The starting design is a 63-residue minibinder of three helices, set against a bacterial protein with a putative pyridoxamine 5'-phosphate oxidase domain.

Target sequence: MADLHEIAPSFVEMAHQIVWCTVSTVDSSDRPRSRVLHPLWEWQDGELTGWILTGATPAKRAHLARSPHVACNYWTPSHDTCLAECHAEWVADLDTKTRIWNLFREAPEPLGYDPGGIGVPGWTGPDAPTVALLRLRPWRLRVLPGENLAKGVPVTSWRA

Starting binder: MTYEEYRRAKREVLAEILREYTPEELQEMAPNSKKDPEARQLAFLIVFLANDILEDEDEEEDE

Computed backbone of the complex, before any changes:
């Protein structure tokens, strides 16, 4: 098992190149529910944090209020795979929402985008009522570059 | 904007995109598209809206 310092940079690099993430929640009947979201991962000061700007749909609110756990799955046709299993919480603090809004705007391609400029209705700024922010705190990470499958190299993994 | 206005606006924006582009053009906007950065950002919007709209429908069924 790798230490967090060993795995986090490669997780972030892979996730930010793939961009699109299947994020699973658990409903009130303990059934998995999923959707595609667009996390940004911040590795700094020995801590890995995931951020999602999203609409706080009734489903996300209900699921996370009962069970604040998500699984994040990245895959691409080159068979790069990475996973983060996380605790999730909504962040209402406007200073934090503004920082993350700008972090997405400033991030390099293919990850970065302008949340106020791509055409999401009503997303005029980080204070807009339909802009919600999730903070993800991973407790488990796994990284498997597709090229390592051909070489028989084991998956890299970390657990808190 | 209220959540109900947002729900309806998302559907209208996605419908407008689907009226403006052919299926072939939409395929070129996918995350692995060879198109320029503008096409990639439109793909972000499409994925965002489609998933958010589907999830709105799920909540209606779950209540």
């Amino acid at each position: 098992m790798a230490d967090l310092h060993e795995i986090a940079p490669s997780f972030v690099e892979m996730a930010h190149q793939i961009v699109w993430c299947t994020v699973s929640t658990v409903d009130s009947s303990d059934r998995p529910r999923s959707r595609v979201l667009h996390p940004l991962w911040e590795w700094q000061d020995g801590e890995l944090t995931g951020w999602i700007l999203t609409g706080a749909t009734p489903a996300k609110r209900a699921h996370l209020a009962r069970s604040p756990h998500v699984a994040c799955n990245y895959w691409t046709p080159s068979h790069d795979t990475c996973l983060a299993e996380c605790h999730a919480e909504w962040v209402a603090d406007l200073d934090t929402k503004t920082r993350i809004w700008n972090l997405f705007r400033e991030a390099p391609e293919p990850l970065g985008y302008d949340p106020g400029g791509i055409g999401v209705p009503g997303w005029t700024g980080p204070d807009a009522p339909t802009v919600a922010l999730l903070r993800l705190r991973p407790w488990r990470l796994r990284v498997l570059p597709g090229e390592n499958l051909a070489k028989g190299v084991p998956v890299t993994s970390w657990r808190a | 904007m209220t959540y109900e206005e947002y729900r309806r606006a998302k559907r209208e924006v996605l419908a407008e995109i689907l009226r403006e582009y052919t299926p072939e053009e939409l395929q070129e906007m996918a995350p692995n598209s060879k198109k320029d950065p503008e096409a990639r950002q439109l793909a972000f919007l499409i994925v965002f809206l489609a998933n958010d709209i589907l999830e709105d429908e799920d909540e209606e069924e779950d209540e």

Helix 3 supplies most of the interface. Its nonpolar F44, L45, V47 and F48 lie across a target patch that includes W20, Y113, V120 and W123, and its N51 hydrogen-bonds to the backbone of target V36. Its acidic end pairs with the target's R33, R35 and K60. Helix 1 rests mainly against the target loop around P121, while helix 2 reaches target W20. All structures and changes in binding described here come from computation, not experiment.

The first mutant combines A43T, F44V and F48I and is predicted to leave the stability of the complex about the same. In helix 3, V44 gives up target V19 but reaches I118, and I48 exchanges target T54 for Y113. T43, like the alanine, only grazes target W20. Smaller nonpolar side chains seem acceptable on this patch, but the starting design remains the running best.

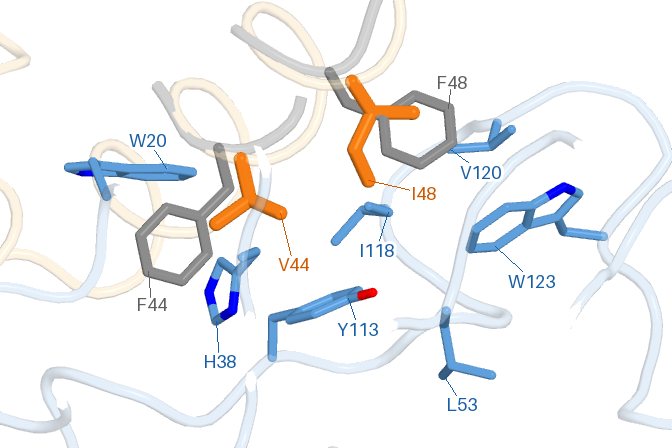
F44V and F48I are shown with old side chains in gray, new ones in orange, and target residues including W20, Y113 and W123 in blue. In every panel, a dashed line is a polar contact in that particular model; the text follows the consensus of the predictions, so the two can differ.

D62S makes no appreciable difference to predicted stability. Serine forfeits the salt bridge from the end of helix 3 to target R33, which suggests that this pairing contributes little. The aspartate stays.

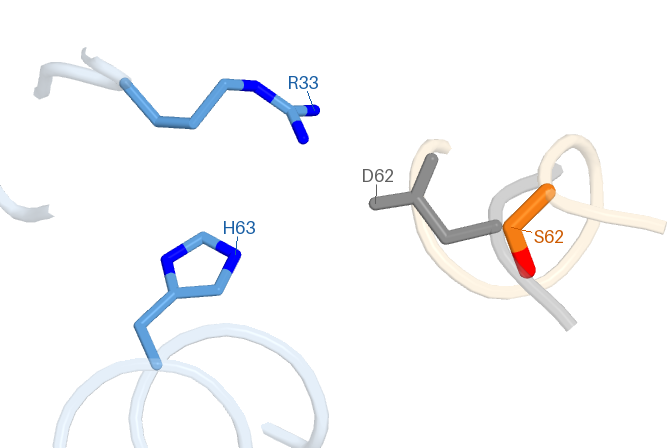
D62S is shown with target R33 and H63.

E59W is predicted to stabilize the complex. The glutamate in helix 3 lay against the target's P58 and A59, and tryptophan keeps those contacts while extending to A62 on the same target helix. A broad ring plausibly covers these small nonpolar residues better than a charged group does. This mutant becomes the running best.

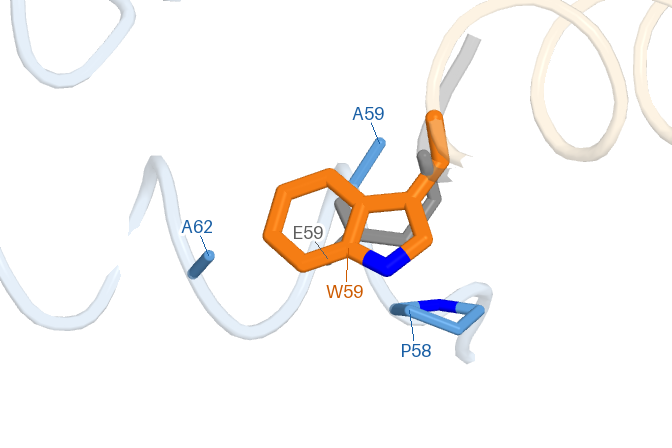
E59W is shown with target P58, A59 and A62.

With Y3D, the complex is predicted to be about as stable as before. The aspartate in helix 1 still touches target P58 and trades contact with target T57 for a salt bridge to R61, while binder M1 loses its contacts. Gains and losses may cancel, and the substitution is not kept.

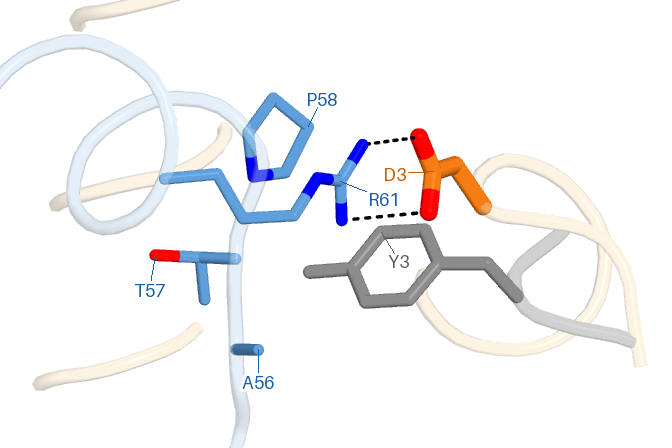
Y3D appears beside target T57, P58 and R61.

N51Q is predicted neither to stabilize nor to destabilize the complex. The longer amide preserves the hydrogen bond to the backbone of target V36, perhaps the reason it is tolerated, although it no longer leans on target R35. The running best is unchanged.

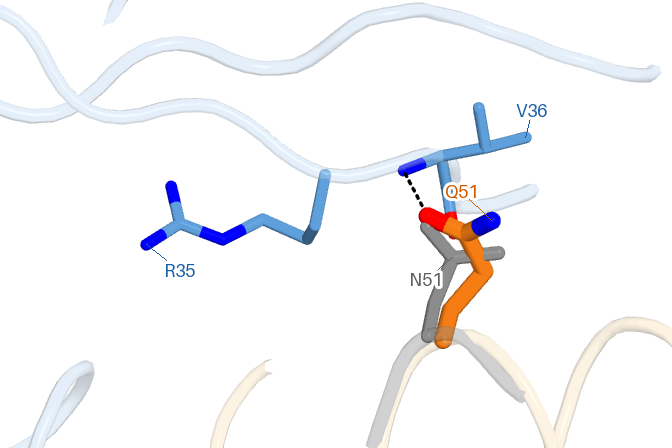
N51Q is shown with target R35 and V36.

Together, K10L, N51L and D58E are predicted to destabilize the complex greatly. L10 touches target P121 as the lysine did, and E58 forms a salt bridge with target R33. L51 stays against target V36 but has no polar group to bond with its backbone. That loss is a plausible cause, though the other substitutions may contribute, and none is kept.

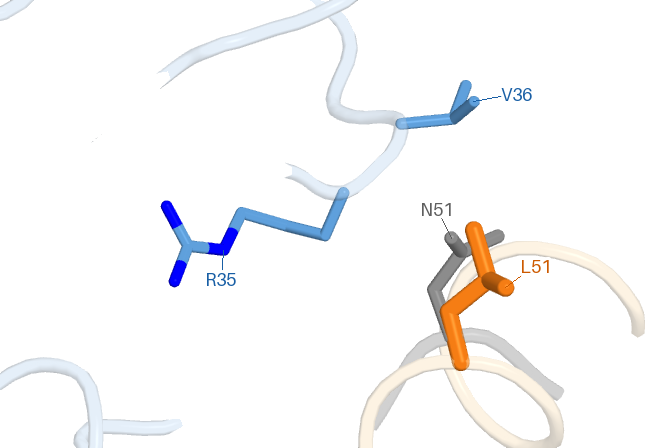
N51L is shown with target R35 and V36.

Predicted stability is essentially unchanged by K35T. Neither lysine nor threonine makes a lasting contact with the target from this helix 2 position, and the lysine remains.

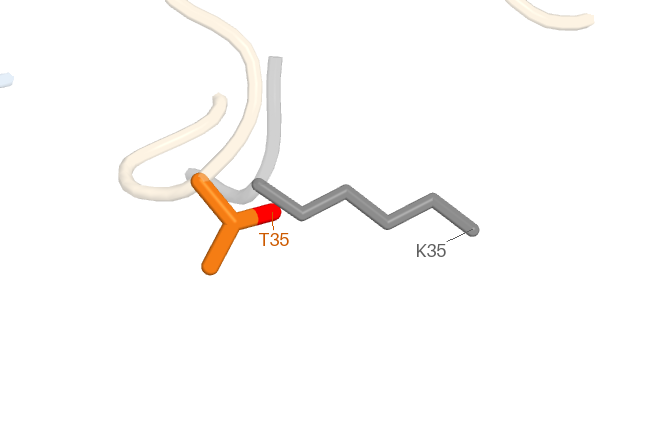
K35T is shown with no target residue near enough to draw.

The mutant carrying M1S, K10I, R40Y and W59A is predicted to destabilize the complex strongly and is discarded. Alanine at binder position 59 retains only target P58, giving up the coverage that tryptophan provided. Y40 hydrogen-bonds to the target backbone at P110 and G112 but lacks the arginine's salt bridge to target E109. S1 leaves the interface, while I10 still meets target P121. Given the earlier gain from E59W, removing the tryptophan probably explains part of the decline.

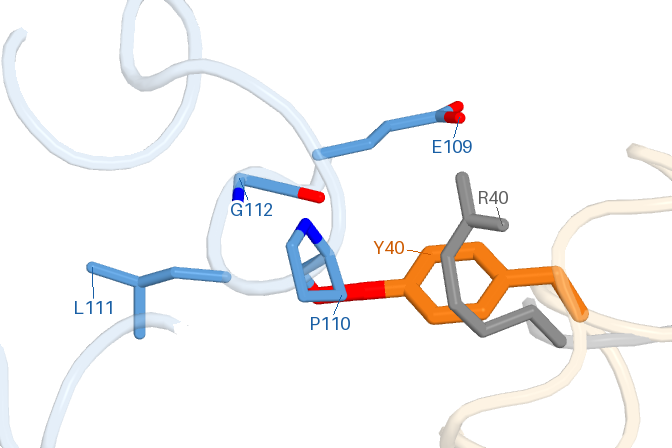
R40Y is shown beside the target loop from E109 to G112.

K34Y, R40K and N51I are predicted to destabilize the complex. Y34 in helix 2 gains contact with target P110, and K40 preserves the salt bridge to target E109. I51, however, loses both the contact and the backbone hydrogen bond with target V36. This again hints that binder position 51 needs a polar group, without isolating it. The set is dropped.

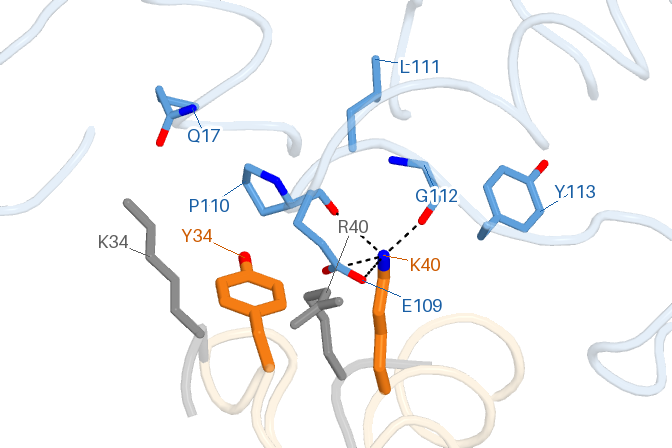
R40K and K34Y appear with target residues including Q17, E109 and P110.

A large destabilization is predicted for R40M, F44H, L45E and F48L, so the running best stands. M40 cannot form the salt bridge to target E109, and E45 puts a charge against the target's nonpolar I118 and G119. L48 remains on the hydrophobic patch, where H44 adds hydrogen bonds to target H38 and the nearby backbone. Those bonds may not repay the cost of taking polar groups out of water and losing an ion pair.

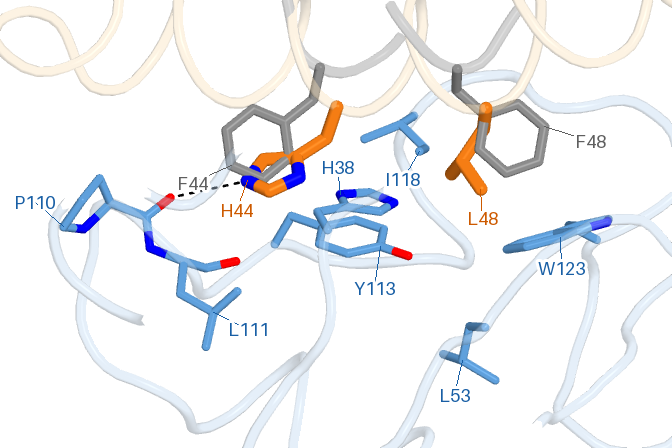
F44H and F48L appear with target residues including H38, Y113 and W123.

Combining M1G, Y3K and R40K is predicted to destabilize the complex. G1 loses the methionine's contacts with target P121 and G122, and K3 loses the tyrosine's with target T57 and P58. K40 bonds to the backbone of target P110 but this time makes no salt bridge to E109. Several modest losses may be adding up, and the mutant is set aside.

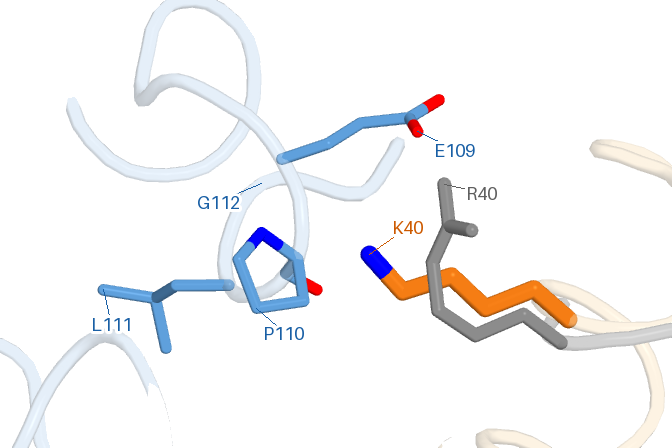
R40K is shown with target E109, P110, L111 and G112.

P31Y, K34Q, F48E and E55H are predicted to destabilize the complex and are not carried forward. Y31 loses the proline's contact with target W20, while Q34 reaches target P110. E48 finds hydrogen bonds to target T54 and G55 but places a carboxylate beside the target's V120 and W123. H55 makes hydrogen bonds in place of the salt bridges to target R35 and K60. The likely trouble is charge added at a nonpolar site and removed where it had partners.

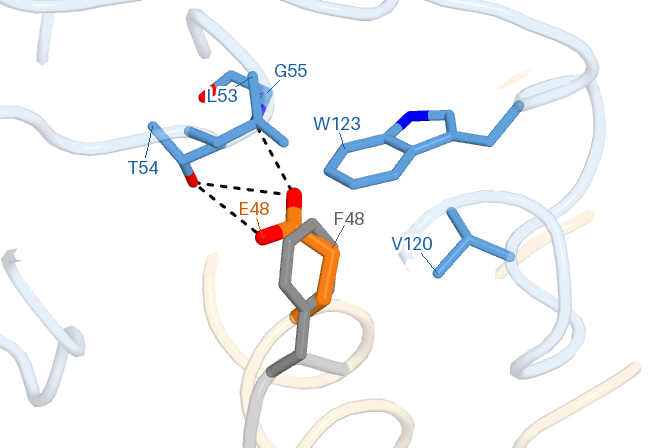
F48E appears with target residues including T54, G55, V120 and W123.

V47L has no clear effect on the predicted stability of the complex. Leucine meets the same target residues as valine, W20 and V36, so the extra bulk in helix 3 seems to add little. Valine is retained.

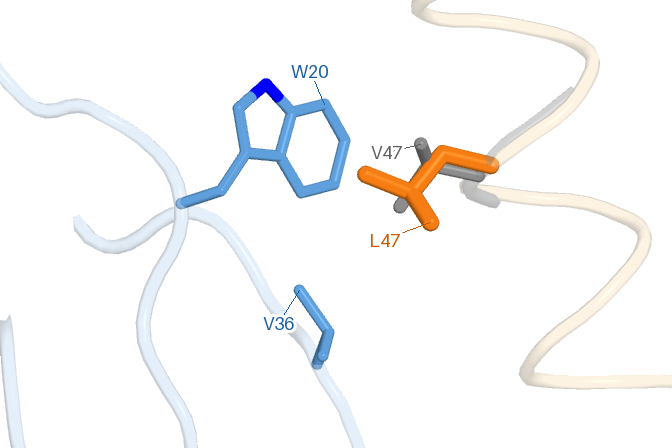
V47L is shown with target W20 and V36.

The combination of N51M, D52I and E55A is predicted to destabilize the complex severely. The mutant cannot be placed reliably on the target, so its contacts are unknown. The original side chains bonded to the target's V36 backbone, T57, R35 and K60, and their nonpolar replacements cannot reproduce that network. This polar stretch probably helps to position helix 3, and it stays as it was.

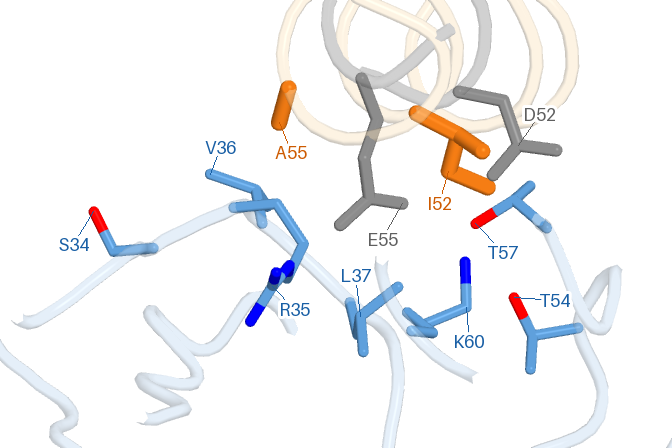
E55A and D52I appear with target residues including R35, T57 and K60.

N32L, L45G and D62E together are predicted to stabilize the complex. The contacts at these positions do not explain why: L32 has no persistent partner, G45 surrenders most of the leucine's contact with target I118 to V120, and E62 keeps the salt bridge to target R33. Elsewhere, binder V13 reaches target G119, and binder K34 and Q41 gain hydrogen bonds to the target backbone at Q17 and D114, respectively. Removing bulk may let the binder settle differently, but no single substitution can be credited. All three enter the running best.

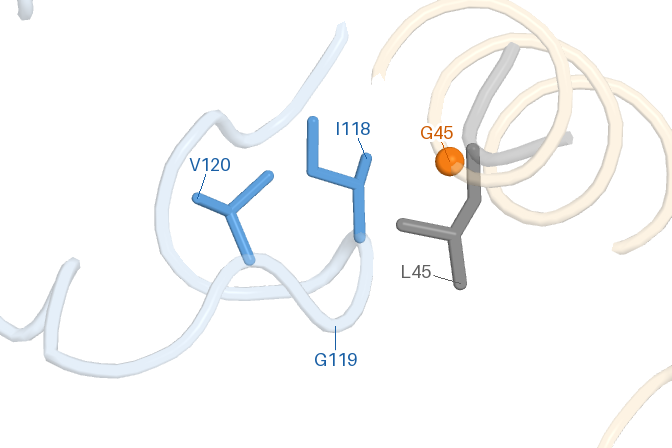
L45G is shown with target I118, G119 and V120.

For Y6H, R40I, N51F and E62P, the prediction is a less stable complex. H6 in helix 1 gains a hydrogen bond to the backbone of target P121 but loses V120. I40 and P62 give up salt bridges to target E109 and R33, and F51 lies against target V36 without bonding to its backbone. New nonpolar contacts from binder L32 apparently do not compensate, and the mutant is dropped.

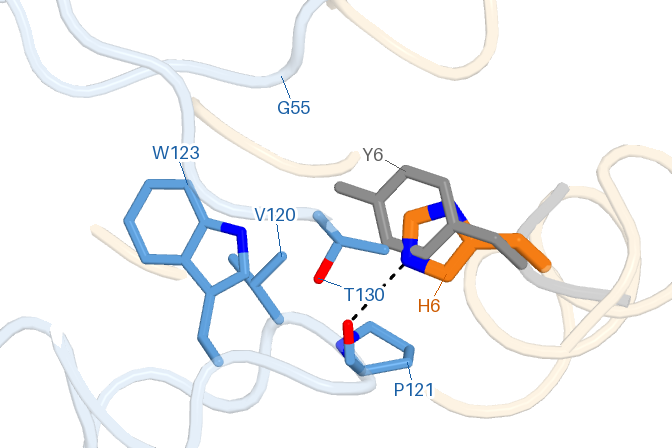
Y6H appears with target residues including V120, P121 and T130.

On its own, K10Q is predicted to destabilize the complex. Glutamine touches target P121 just as lysine does, so the local contact offers no explanation. Binder Y3 loses target T57 and binder N51 loses target R35, possibly reflecting a shift in how the helices sit. Lysine stays.

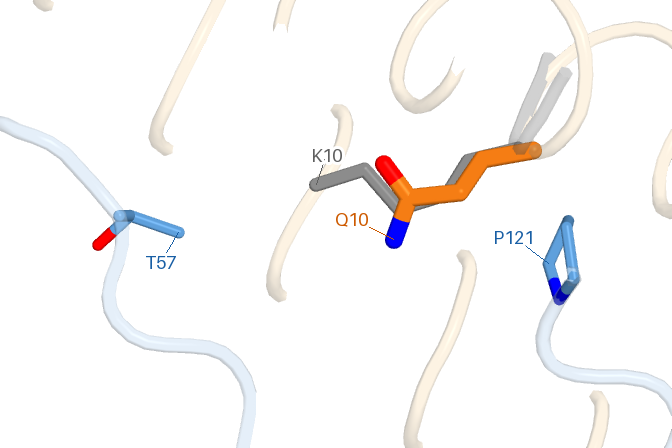
K10Q is shown with target T57 and P121.

D52E is predicted to leave stability about where it was. Glutamate keeps the contact with target T57 and the salt bridge to K60, and its longer reach adds a hydrogen bond to the backbone of target G55. An additional bond need not bring a net gain, and the running best does not change.

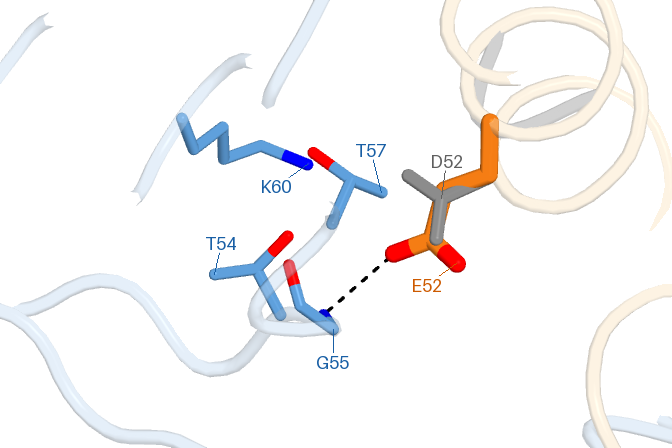
D52E is shown with target T54, G55, T57 and K60.

The mutant with A43T, F44V, N51Q and D52E is predicted to stabilize the complex and becomes the running best. T43 remains at the fringe of target W20. V44 keeps the target's W20, H38 and Y113, exchanging V19 and L111 for I118. Q51 preserves the bond to target V36, and E52 hydrogen-bonds to target T54 as well as G55 while still pairing with K60. Each substitution appeared earlier in a neutral mutant, so the benefit may depend on their combination or on the surrounding sequence.

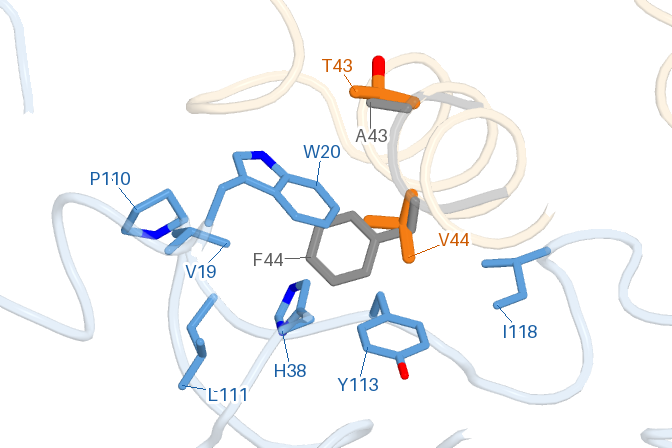
F44V and A43T appear with target residues including W20, H38, Y113 and I118.

This is the best design overall, carrying N32L, A43T, F44V, L45G, N51Q, D52E, E59W and D62E. Its interface is modelled with confidence, and its complex is predicted to be far more stable than the starting one.

Final binder: MTYEEYRRAKREVLAEILREYTPEELQEMAPLSKKDPEARQLTVGIVFLAQEILEDEDWEEEE

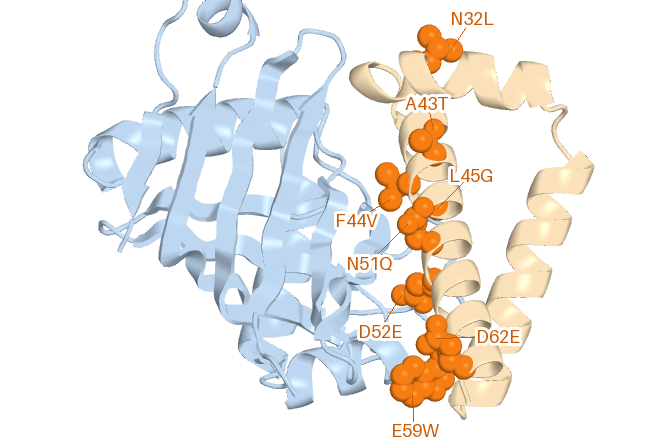
The whole final complex is shown with the target in pale blue, the binder in pale orange, and side chains that differ from the start as orange spheres.

Against this target, the predictions favor a helix 3 that matches each stretch of surface it crosses. Binder positions 44, 47 and 48 suit nonpolar side chains, with some freedom in size, over the target patch formed by W20, Y113, V120 and W123, while position 45 can be as small as glycine. Next come an amide at 51 for the backbone of target V36 and acids at 52 and 55 for target K60 and R35. Tryptophan at 59, covering target P58, A59 and A62, is the only gain traced to a single substitution.

The predictions also favor keeping the binder's K10 and, less certainly, R40 beside target E109, whereas the salt bridge from position 62 appears dispensable. They argue against nonpolar replacements at 51, 52 and 55, acids at 45 or 48, and shrinking W59, although these cautions all come from mutants with several substitutions at once.